Mutating a minibinder against a glutathione transferase

The target was a glutathione transferase from Agaricales, possibly a single domain of it.

Target sequence: MVLKLYGNPISIATKRVAVVLHEKKIPSKSPKFWSSNLSDKFPTFYLSSTEHKRKPGELYDDDGFILYESRAIARYLEAKYPNQGPKLAPSPSDVKATALFEQAASVELSDFDPFASKAAYEAIINPVLFGMKKDQAAYDQAIATLSTKLDVYERILSKQKFLAGDEITLADLFHLSYGELLAAGGSDLLSSKGPNVARWWKDVSSRASWQAVKDSIPTSL

Starting binder sequence: MLARFDEPAERIVRRMVRNLAKMYKDGGISEEELVNLFFFFADDEGYDEDQMEEVLELLKEEVKK

In silico complex, binder last:
């Protein structure tokens, strides 16, 4: 039995986990929750034997452990498979490296995610899902705020290759889903902000793990 | 009235359902695209199984109108 990642193939949060599964070379299944016939979907949608109601973005480990929150799942996978694929977090015993990693992850959560997501919602998600016109003022404000936050990124990345140091970590990978949506929504901010942010974004977004899942998560990795 | 949603959430759900069904019926998206967009919304909102089933039934009804 292999790990199961439940979520739709275009989910932002589910892709955050799928990238890590690919990086760590972890065998996994991402079962489709639906078929091409809408009426067939419910009988086969939830094949679990548990009484827990499944939500998109949940990981089901092969021993019955269930975890949600994509950023927590990513850490769990790195801790469980520390010697497969690249090392994506420092050893827990390295207190200072762990602190710098958690600092970088906190920066992603507090200074990138809220503003990148707001811009993506205004430019893509709200128009596509709800037929709304883009709120240009809200979009412009989100981009301006994100640009200010990225001034700090530019300074950090002028001194080190990645956000937590000279090795890539989960903290860098956490930017991929919303960062890609920024570009799809028409912003060149990550590629034009400055030479260090542009270099960093190119390095992170060009990884084979991201290319394999960025458009749609395959049913097997 | 939806059993698993409060009134503000129900309004958002019904708007999404109407818009996606219209795009599909007008030939602007395929059935696969419709289903992917529905589950994108459900995932982003954190719907449980019961909520997803209720909204999916609404979508099926709207598509048939």
């Amino acid at each position: 039995m292999v790990l199961k990642l439940y979520g739709n193939p275009i989910s932002i949060a589910t892709k955050r986990v799928a990238v890590v599964l690919h990086e760590k070379k972890i065998p996994s299944k991402s079962p489709k929750f639906w078929s091409s016939n809408l009426s067939d979907k419910f009988p086969t949608f939830y094949l679990s034997s548990t009484e827990h109601k499944r939500k998109p973005g949940e990981l089901y480990d092969d021993d019955g452990f269930i975890l949600y929150e994509s950023r927590a799942i990513a850490r769990y996978l790195e801790a469980k498979y520390p010697n497969q694929g690249p090392k994506l977090a420092p050893s827990p015993s390295d207190v200072k490296a762990t602190a710098l990693f958690e600092q970088a992850a906190s920066v992603e959560l507090s200074d990138f995610d809220p503003f990148a997501s707001k811009a993506a919602y205004e430019a893509i998600i709200n128009p596509v899902l709800f037929g709304m016109k883009k709120d240009q003022a809200a979009y412009d404000q989100a981009i301006a705020t994100l640009s200010t936050k990225l001034d700090v990124y530019e300074r950090i990345l002028s001194k080190q290759k990645f956000l937590a140091g000279d090795e890539i970590t989960l903290a860098d990978l956490f930017h991929l889903s919303y960062g890609e949506l920024l570009a799809a929504g028409g912003s060149d901010l990550l590629s034009s902000k400055g030479p260090n942010v542009a270099r960093w974004w190119k390095d992170v977004s060009s990884r084979a793990s991201w290319q394999a899942v960025k458009d749609s998560i395959p049913t097997s990795l | 009235m939806l059993a698993r949603f409060d009134e503000p959430a129900e309004r958002i759900v019904r708007r999404m359902v109407r818009n996606l069904a219209k795009m599909y019926k007008d030939g602007g998206i395929s059935e696969e695209e419709l289903v992917n967009l529905f589950f994108f919304f459900a995932d982003d909102e954190g719907y449980d199984e019961d909520q997803m089933e209720e909204v999916l039934e609404l979508l099926k009804e709207e598509v048939k109108k």

Every gain, loss or lack of change described here, like every structure, was estimated by computation rather than measured.

The first candidate changed asparagine 19 to histidine in the binder's first helix and was predicted to bind better. Asn19 had hydrogen-bonded to the backbone of target Val128 and Leu129. His19 kept the Val128 bond and reached Gly131 instead of Leu129, while lying against Leu129, Phe130 and Gly131. A ring that can both pack and hydrogen-bond may suit this helix end. This design became the parent sequence, the best so far and the basis for further mutations.

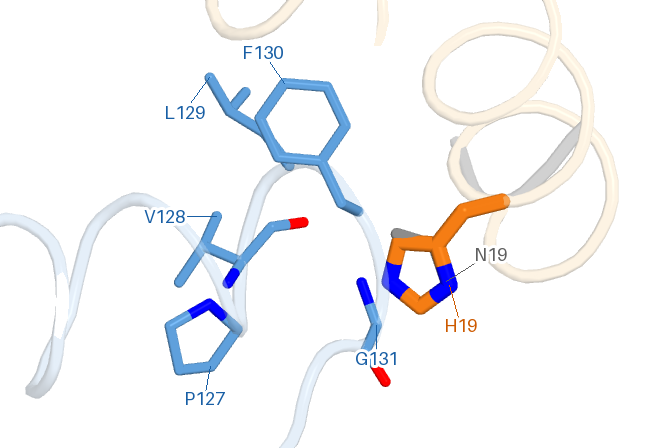
Asparagine 19 (old side chain, gray) to histidine (new, orange), with target residues Pro127 to Gly131 in blue. Dashes in these pictures mark polar contacts in a single prediction; the description keeps to bonds found in a majority of the models.

Phenylalanine 40 to tyrosine and phenylalanine 41 to glycine in helix 2, combined with leucine 59 to arginine in helix 3, were predicted to diminish binding. Tyr40 retained the old contacts and position 59 stayed peripheral, but glycine gave up the packing of Phe41 against target Leu129 and Phe130. That loss, along with glycine's tendency to loosen helices, was a plausible but unisolated cause.

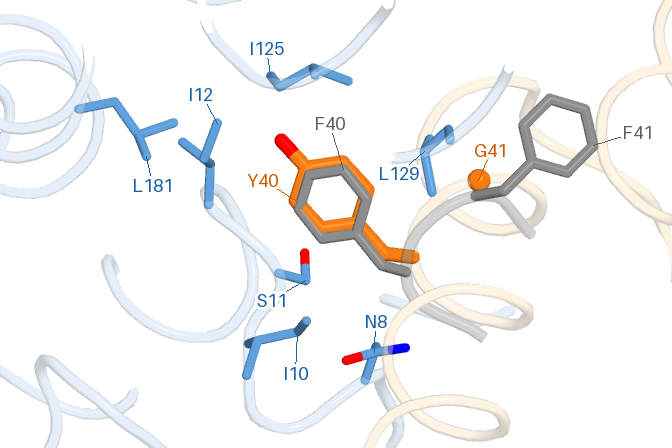
Phenylalanine 40 to tyrosine and phenylalanine 41 to glycine, near target Ile10, Ile12, Ile125 and Leu129.

For aspartate 43 to glutamate in helix 2, the predicted effect was positive. Aspartate had hydrogen-bonded to target Asn8, whereas glutamate also bonded to Ser11 and Thr14 and still rested on Pro56. The extra methylene probably carried the carboxylate within reach of those hydroxyl groups. The mutation was kept.

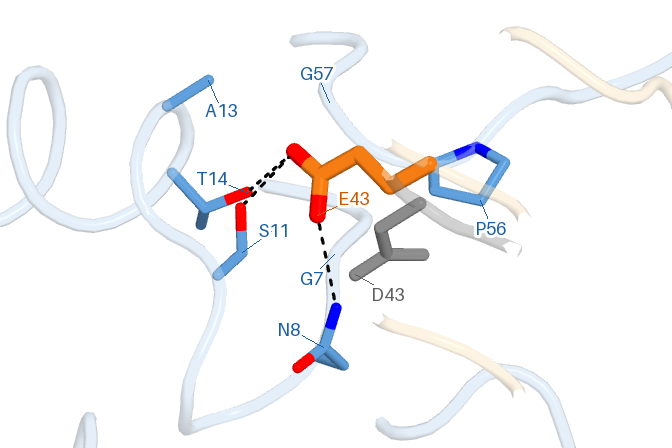
Aspartate 43 to glutamate, with target Asn8, Ser11, Thr14 and Pro56.

Changing tyrosine 47 to phenylalanine, in the loop after helix 2, left predicted binding about the same. Either ring only grazed target Lys55 and Pro56, so the hydroxyl apparently contributed little. The parent sequence kept tyrosine.

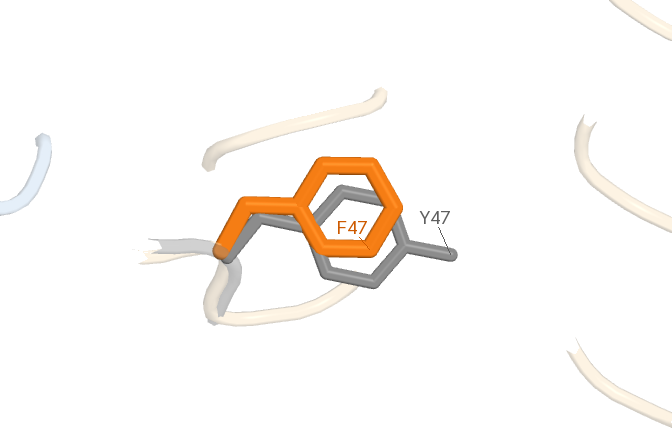
Tyrosine 47 to phenylalanine, with no target residue near enough to show.

Arginine 15 to tyrosine, in helix 1, was predicted to destabilize the complex severely. Arg15 had hydrogen-bonded to the backbone of target Phe130 and leaned on Phe130 and Met132. The mutant could not be placed reliably on the target, so the loss of that bond was only a possible explanation.

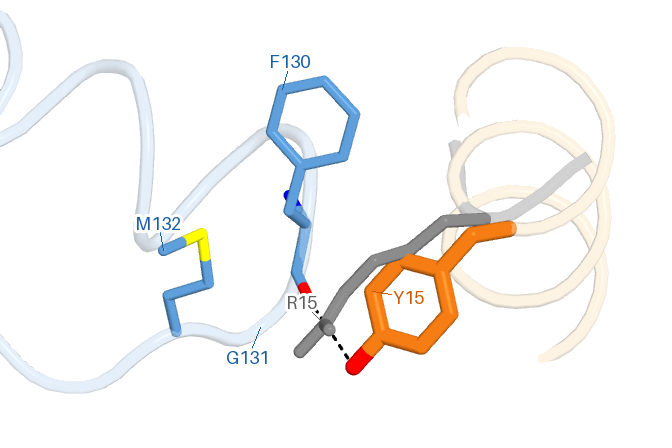
Arginine 15 to tyrosine, beside target Phe130, Gly131 and Met132.

The next candidate combined phenylalanine 40 to asparagine, tyrosine 47 to glutamine and glutamate 49 to valine, and was predicted to bind far worse. In the parent sequence, Phe40 nestled among target Ile10, Ser11, Ile12 and Ile125, while Glu49 in helix 3 held target Arg54 through a salt bridge and backbone hydrogen bonds. Removing either side chain could have been costly, but no dependable binding arrangement emerged to show what had happened.

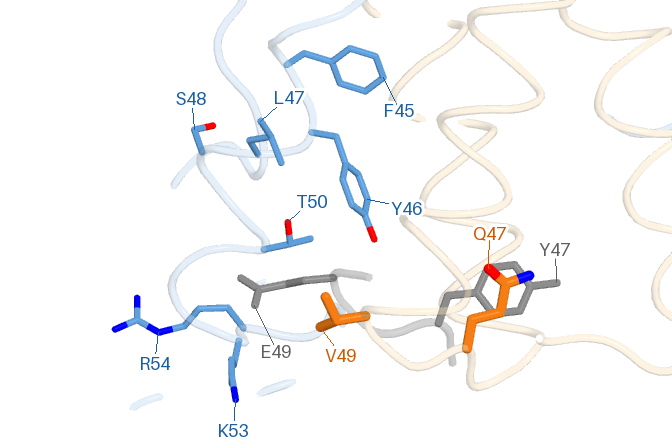
Glutamate 49 to valine and tyrosine 47 to glutamine, near target Phe45, Lys53 and Arg54.

Valine 35 to isoleucine and phenylalanine 39 to leucine in helix 2, together with leucine 56 to methionine in helix 3, were predicted to boost binding. Ile35 kept target Leu38 but left Trp34, and Leu39 preserved the packing on Asn8, Phe33 and Trp34 without the earlier backbone hydrogen bond. Met56 reached target Trp34, as did binder Phe38 and Met52. Better hydrophobic enclosure of that tryptophan may explain the joint gain, and all three mutations were carried forward.

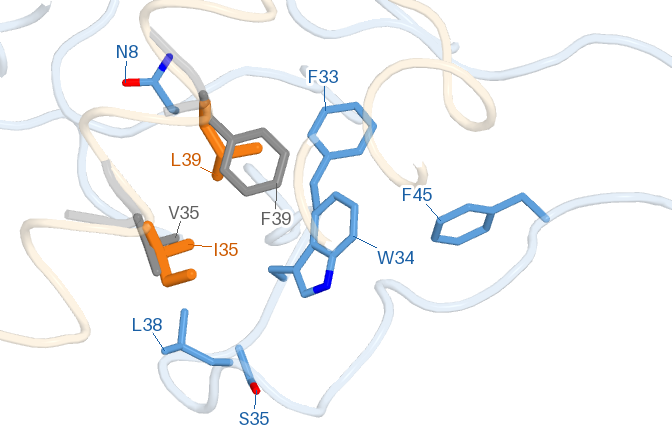
Phenylalanine 39 to leucine and valine 35 to isoleucine, with target Asn8, Phe33, Trp34 and Leu38.

With glutamate 31 to valine, early in helix 2, the predicted effect was neutral. Glutamate had touched target Ser36, Asn37 and Leu38 and hydrogen-bonded to the Leu38 backbone; valine lay against Phe42 and Pro43 instead. The exchange of polar for nonpolar contacts seemed roughly even, and it was not adopted.

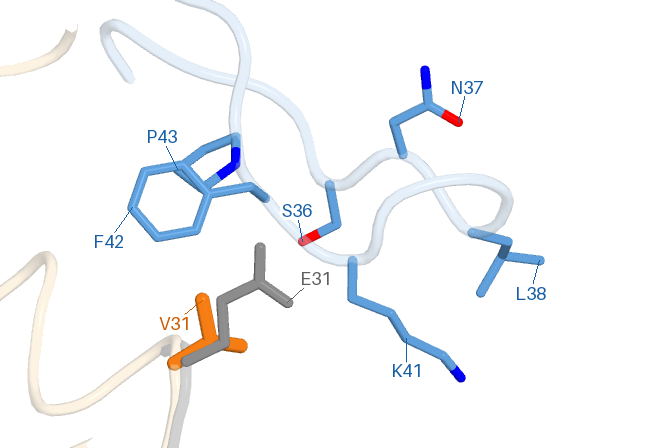
Glutamate 31 to valine, among target Ser36, Asn37, Leu38, Phe42 and Pro43.

Lysine 60 to isoleucine, in helix 3, made little difference to predicted binding. Lysine had merely brushed target Leu38, while isoleucine settled against Pro43. A small hydrophobic contact at this edge apparently added little, and lysine stayed.

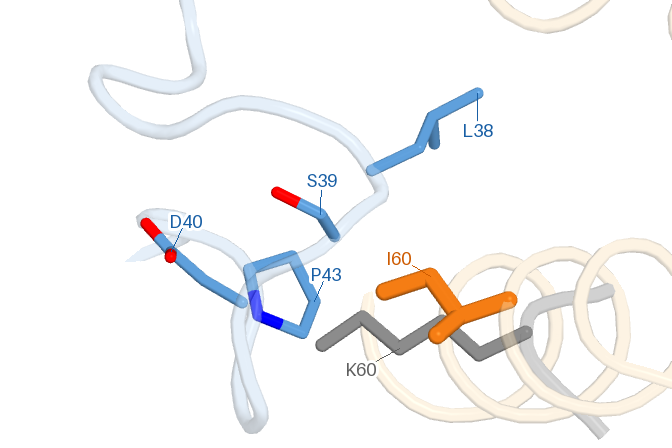
Lysine 60 to isoleucine, near target Leu38 and Pro43.

A candidate carrying glutamate 53 to lysine, also in helix 3, was predicted to bind about as well as the parent sequence. Glutamate had scarcely reached target Trp34, and lysine rested on Phe45. Neither formed a salt bridge with the target, which may be why reversing the charge was tolerated. Glutamate was retained.

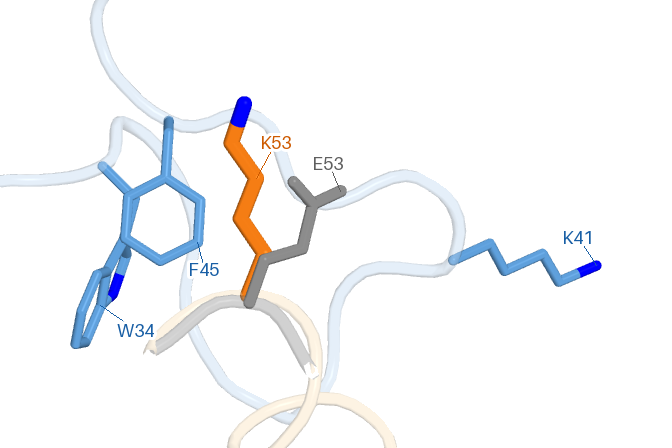
Glutamate 53 to lysine, with target Trp34, Lys41 and Phe45.

Isoleucine 12 to lysine and methionine 23 to asparagine, both in helix 1, were together predicted to stabilize the complex. Lys12 lay on target Phe130 as isoleucine had, and Asn23 lost methionine's faint contact with Val128. Farther away, binder Met56 and Lys60 gained packing against target Phe42. The local contacts did not explain the improvement, but both mutations entered the parent sequence.

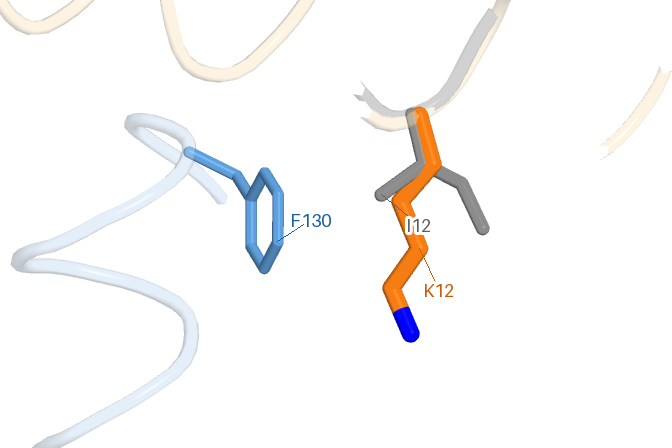
Isoleucine 12 to lysine, beside target Phe130.

Aspartate 44 to leucine, in helix 2, was predicted to boost binding. It traded a hydrogen bond to target Tyr121 for nonpolar packing against Tyr121 and Ile125, a patch that probably favored a hydrocarbon over a partly buried charge. Binder Leu37 and Phe40 also reached target Ile217, and Asn23 met target Leu221, although Glu43 lost its hydrogen bonds to target Asn8 and Ser11. Leucine was carried forward.

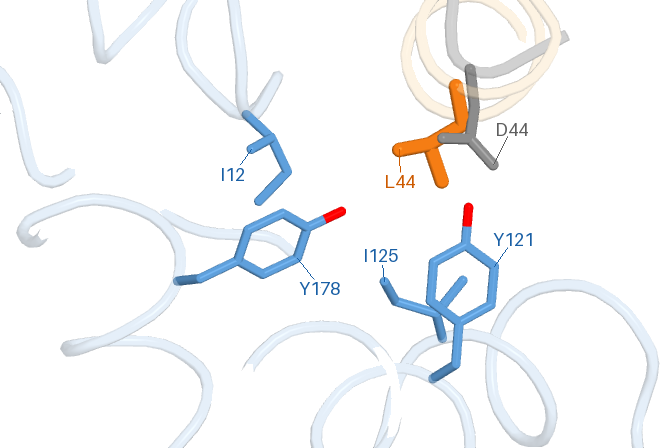
Aspartate 44 to leucine, with target Ile12, Tyr121, Ile125 and Tyr178.

Arginine 15 to tyrosine was then tried in this newer parent sequence, and the predicted effect was strongly negative. Tyrosine hardly touched target Phe130, where arginine had both packed and hydrogen-bonded to the backbone. Together with the earlier attempt, this suggested that a rigid ring could not replace arginine's long, flexible hydrogen-bond donor.

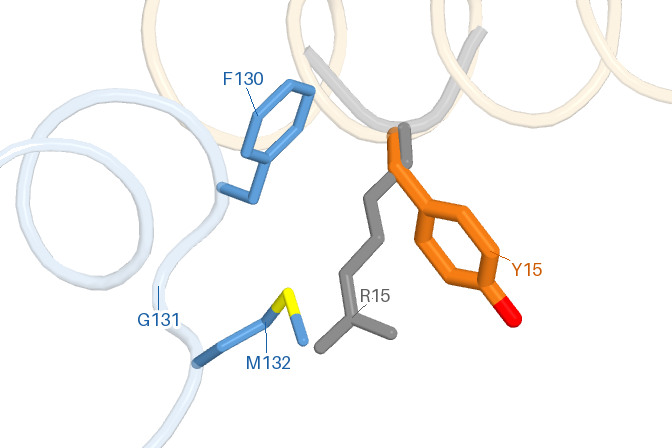
Arginine 15 to tyrosine, with target Phe130 through Met132.

Pairing histidine 19 to lysine with phenylalanine 38 to tyrosine was predicted to diminish binding sharply. Lys19 still bonded to the backbone of target Val128 but lost Phe130 and Gly131, and binder Arg15 lost its own backbone bond to the target. In helix 2, Tyr38 no longer held target Trp34. Separate patches suffered, so the blame could not be assigned to one mutation.

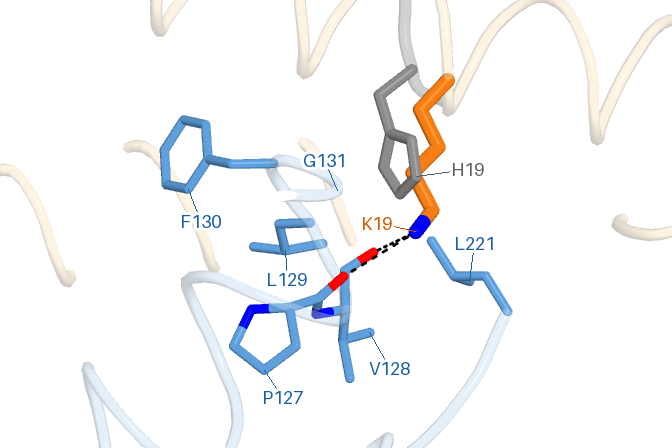
Histidine 19 to lysine, near target Val128 through Gly131 and Leu221.

The candidate with leucine 37 to asparagine, in helix 2, was predicted to bind much worse. Leucine had fitted against target Leu129, Ile217 and Pro218, whereas asparagine only skimmed Ile10, Val128 and Leu129. The two side chains are fairly close in size, so the likely problem was placing a polar amide in hydrophobic surroundings.

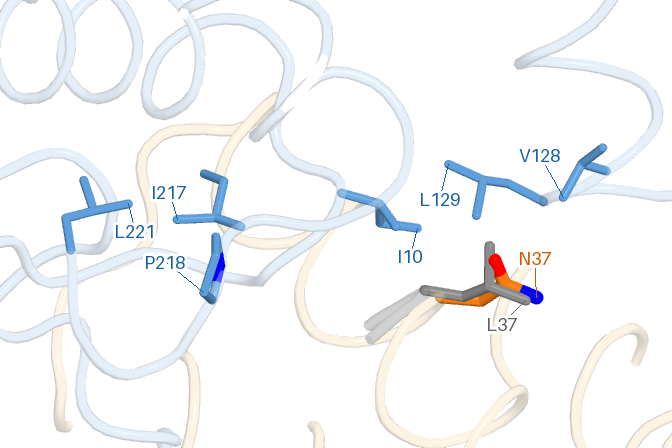
Leucine 37 to asparagine, among target Ile10, Leu129, Ile217 and Pro218.

Aspartate 50 to alanine, in helix 3, was predicted to destabilize the complex. Alanine still touched target Lys53 but could not form aspartate's salt bridge with it. The charge pairing therefore seemed to matter, and packing gained elsewhere did not make up for it.

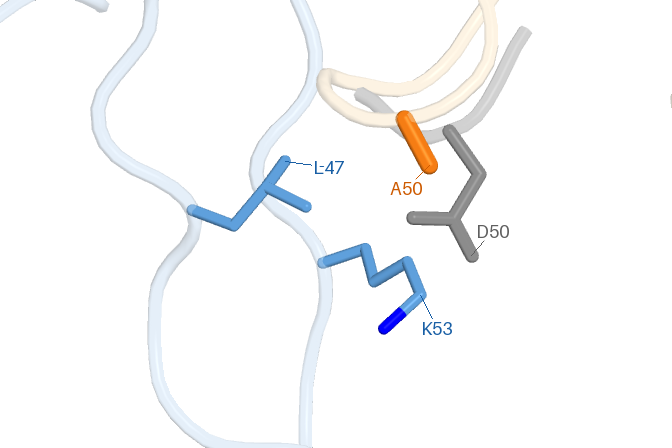
Aspartate 50 to alanine, beside target Leu47 and Lys53.

For glutamate 49 to proline with methionine 56 to phenylalanine, the predicted effect was negative. Proline, which has neither a carboxylate nor a backbone amide hydrogen, lost the salt bridge to target Arg54 and the hydrogen bonds to Ser48 and Arg54. Phe56 kept target Phe42 and added Trp34 and Leu38. The polar losses may have outweighed that broader packing, though neither mutation was tested alone.

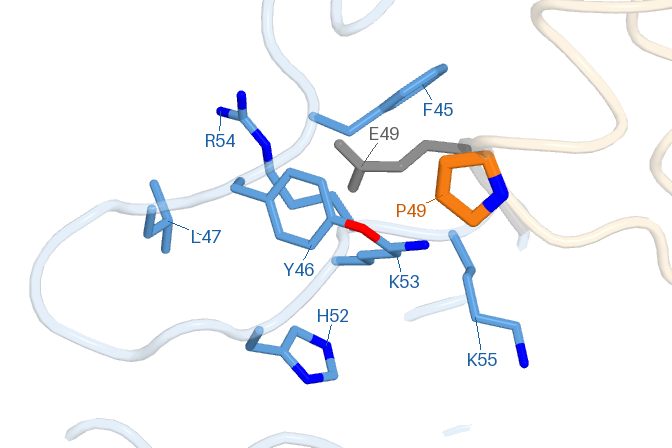
Glutamate 49 to proline, near target Lys53, Arg54 and Lys55.

Histidine 19 to phenylalanine, combined with glutamate 49 to aspartate, was predicted to diminish binding greatly. Phe19 covered target Val128 through Gly131, but its ring could not make histidine's hydrogen bonds. The shorter Asp49 kept a bond to the backbone of target Arg54 while losing the salt bridge and the Ser48 bond. Either mutation could have been responsible, since both shed polar contacts despite preserving shape or charge.

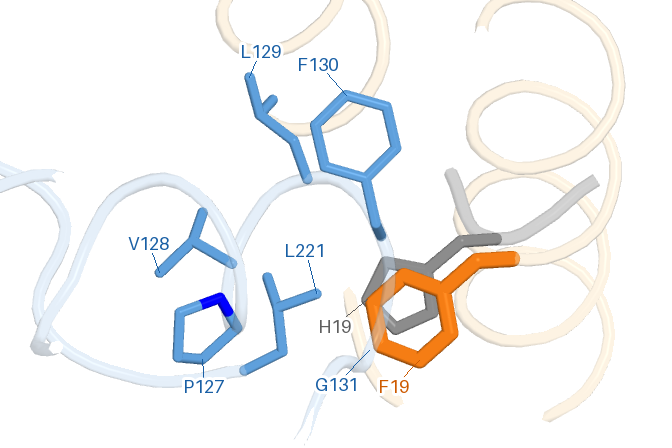
Histidine 19 to phenylalanine, with target Val128 through Gly131 and Leu221.

The best design overall was the parent sequence established by aspartate 44 to leucine. It carried Lys12, His19, Asn23, Ile35, Leu39, Glu43, Leu44 and Met56, and was predicted to bind far better than the starting binder, with a confidently modelled interface.

Final binder sequence: MLARFDEPAERKVRRMVRHLAKNYKDGGISEEELINLFLFFAELEGYDEDQMEEVMELLKEEVKK

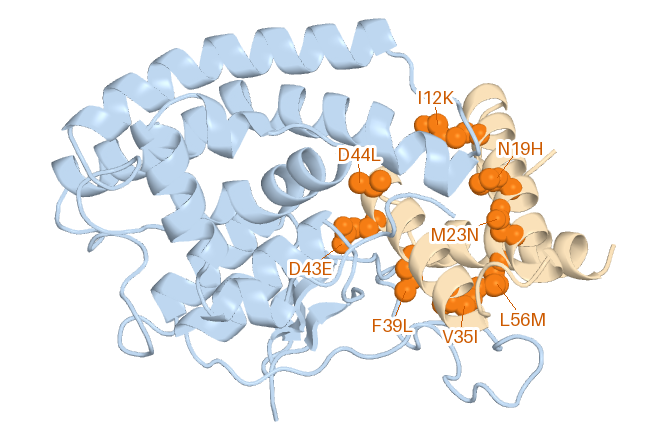
The whole final complex, with the target in pale blue, the binder in pale orange and the mutated side chains as orange spheres.

The predictions favored a binder with a hydrophobic face on helix 2. Leu37, Phe40, Phe41 and Leu44 covered the target surface formed by Ile10, Ile12, Tyr121, Ile125, Leu129, Phe130 and Ile217, while binder Ile35, Phe38 and Leu39 gathered around target Trp34. Helix 3 added packing against target Phe42, including that of Met56.

Around this core, the predictions favored polar side chains of suitable reach: Arg15 and His19 for the target backbone between Val128 and Gly131, Glu43 for target Thr14 and the adjoining backbone, and Glu49 and Asp50 for target Arg54 and Lys53. Binder positions 31, 47, 53 and 60 tolerated the single substitutions tried. The changes to avoid, as computed individually, were tyrosine at 15, asparagine at 37 and loss of the acid at 50. Replacing His19 or Glu49, or disturbing the phenylalanines at 38, 40 and 41, also looked unfavorable, though that evidence came only from combined mutations.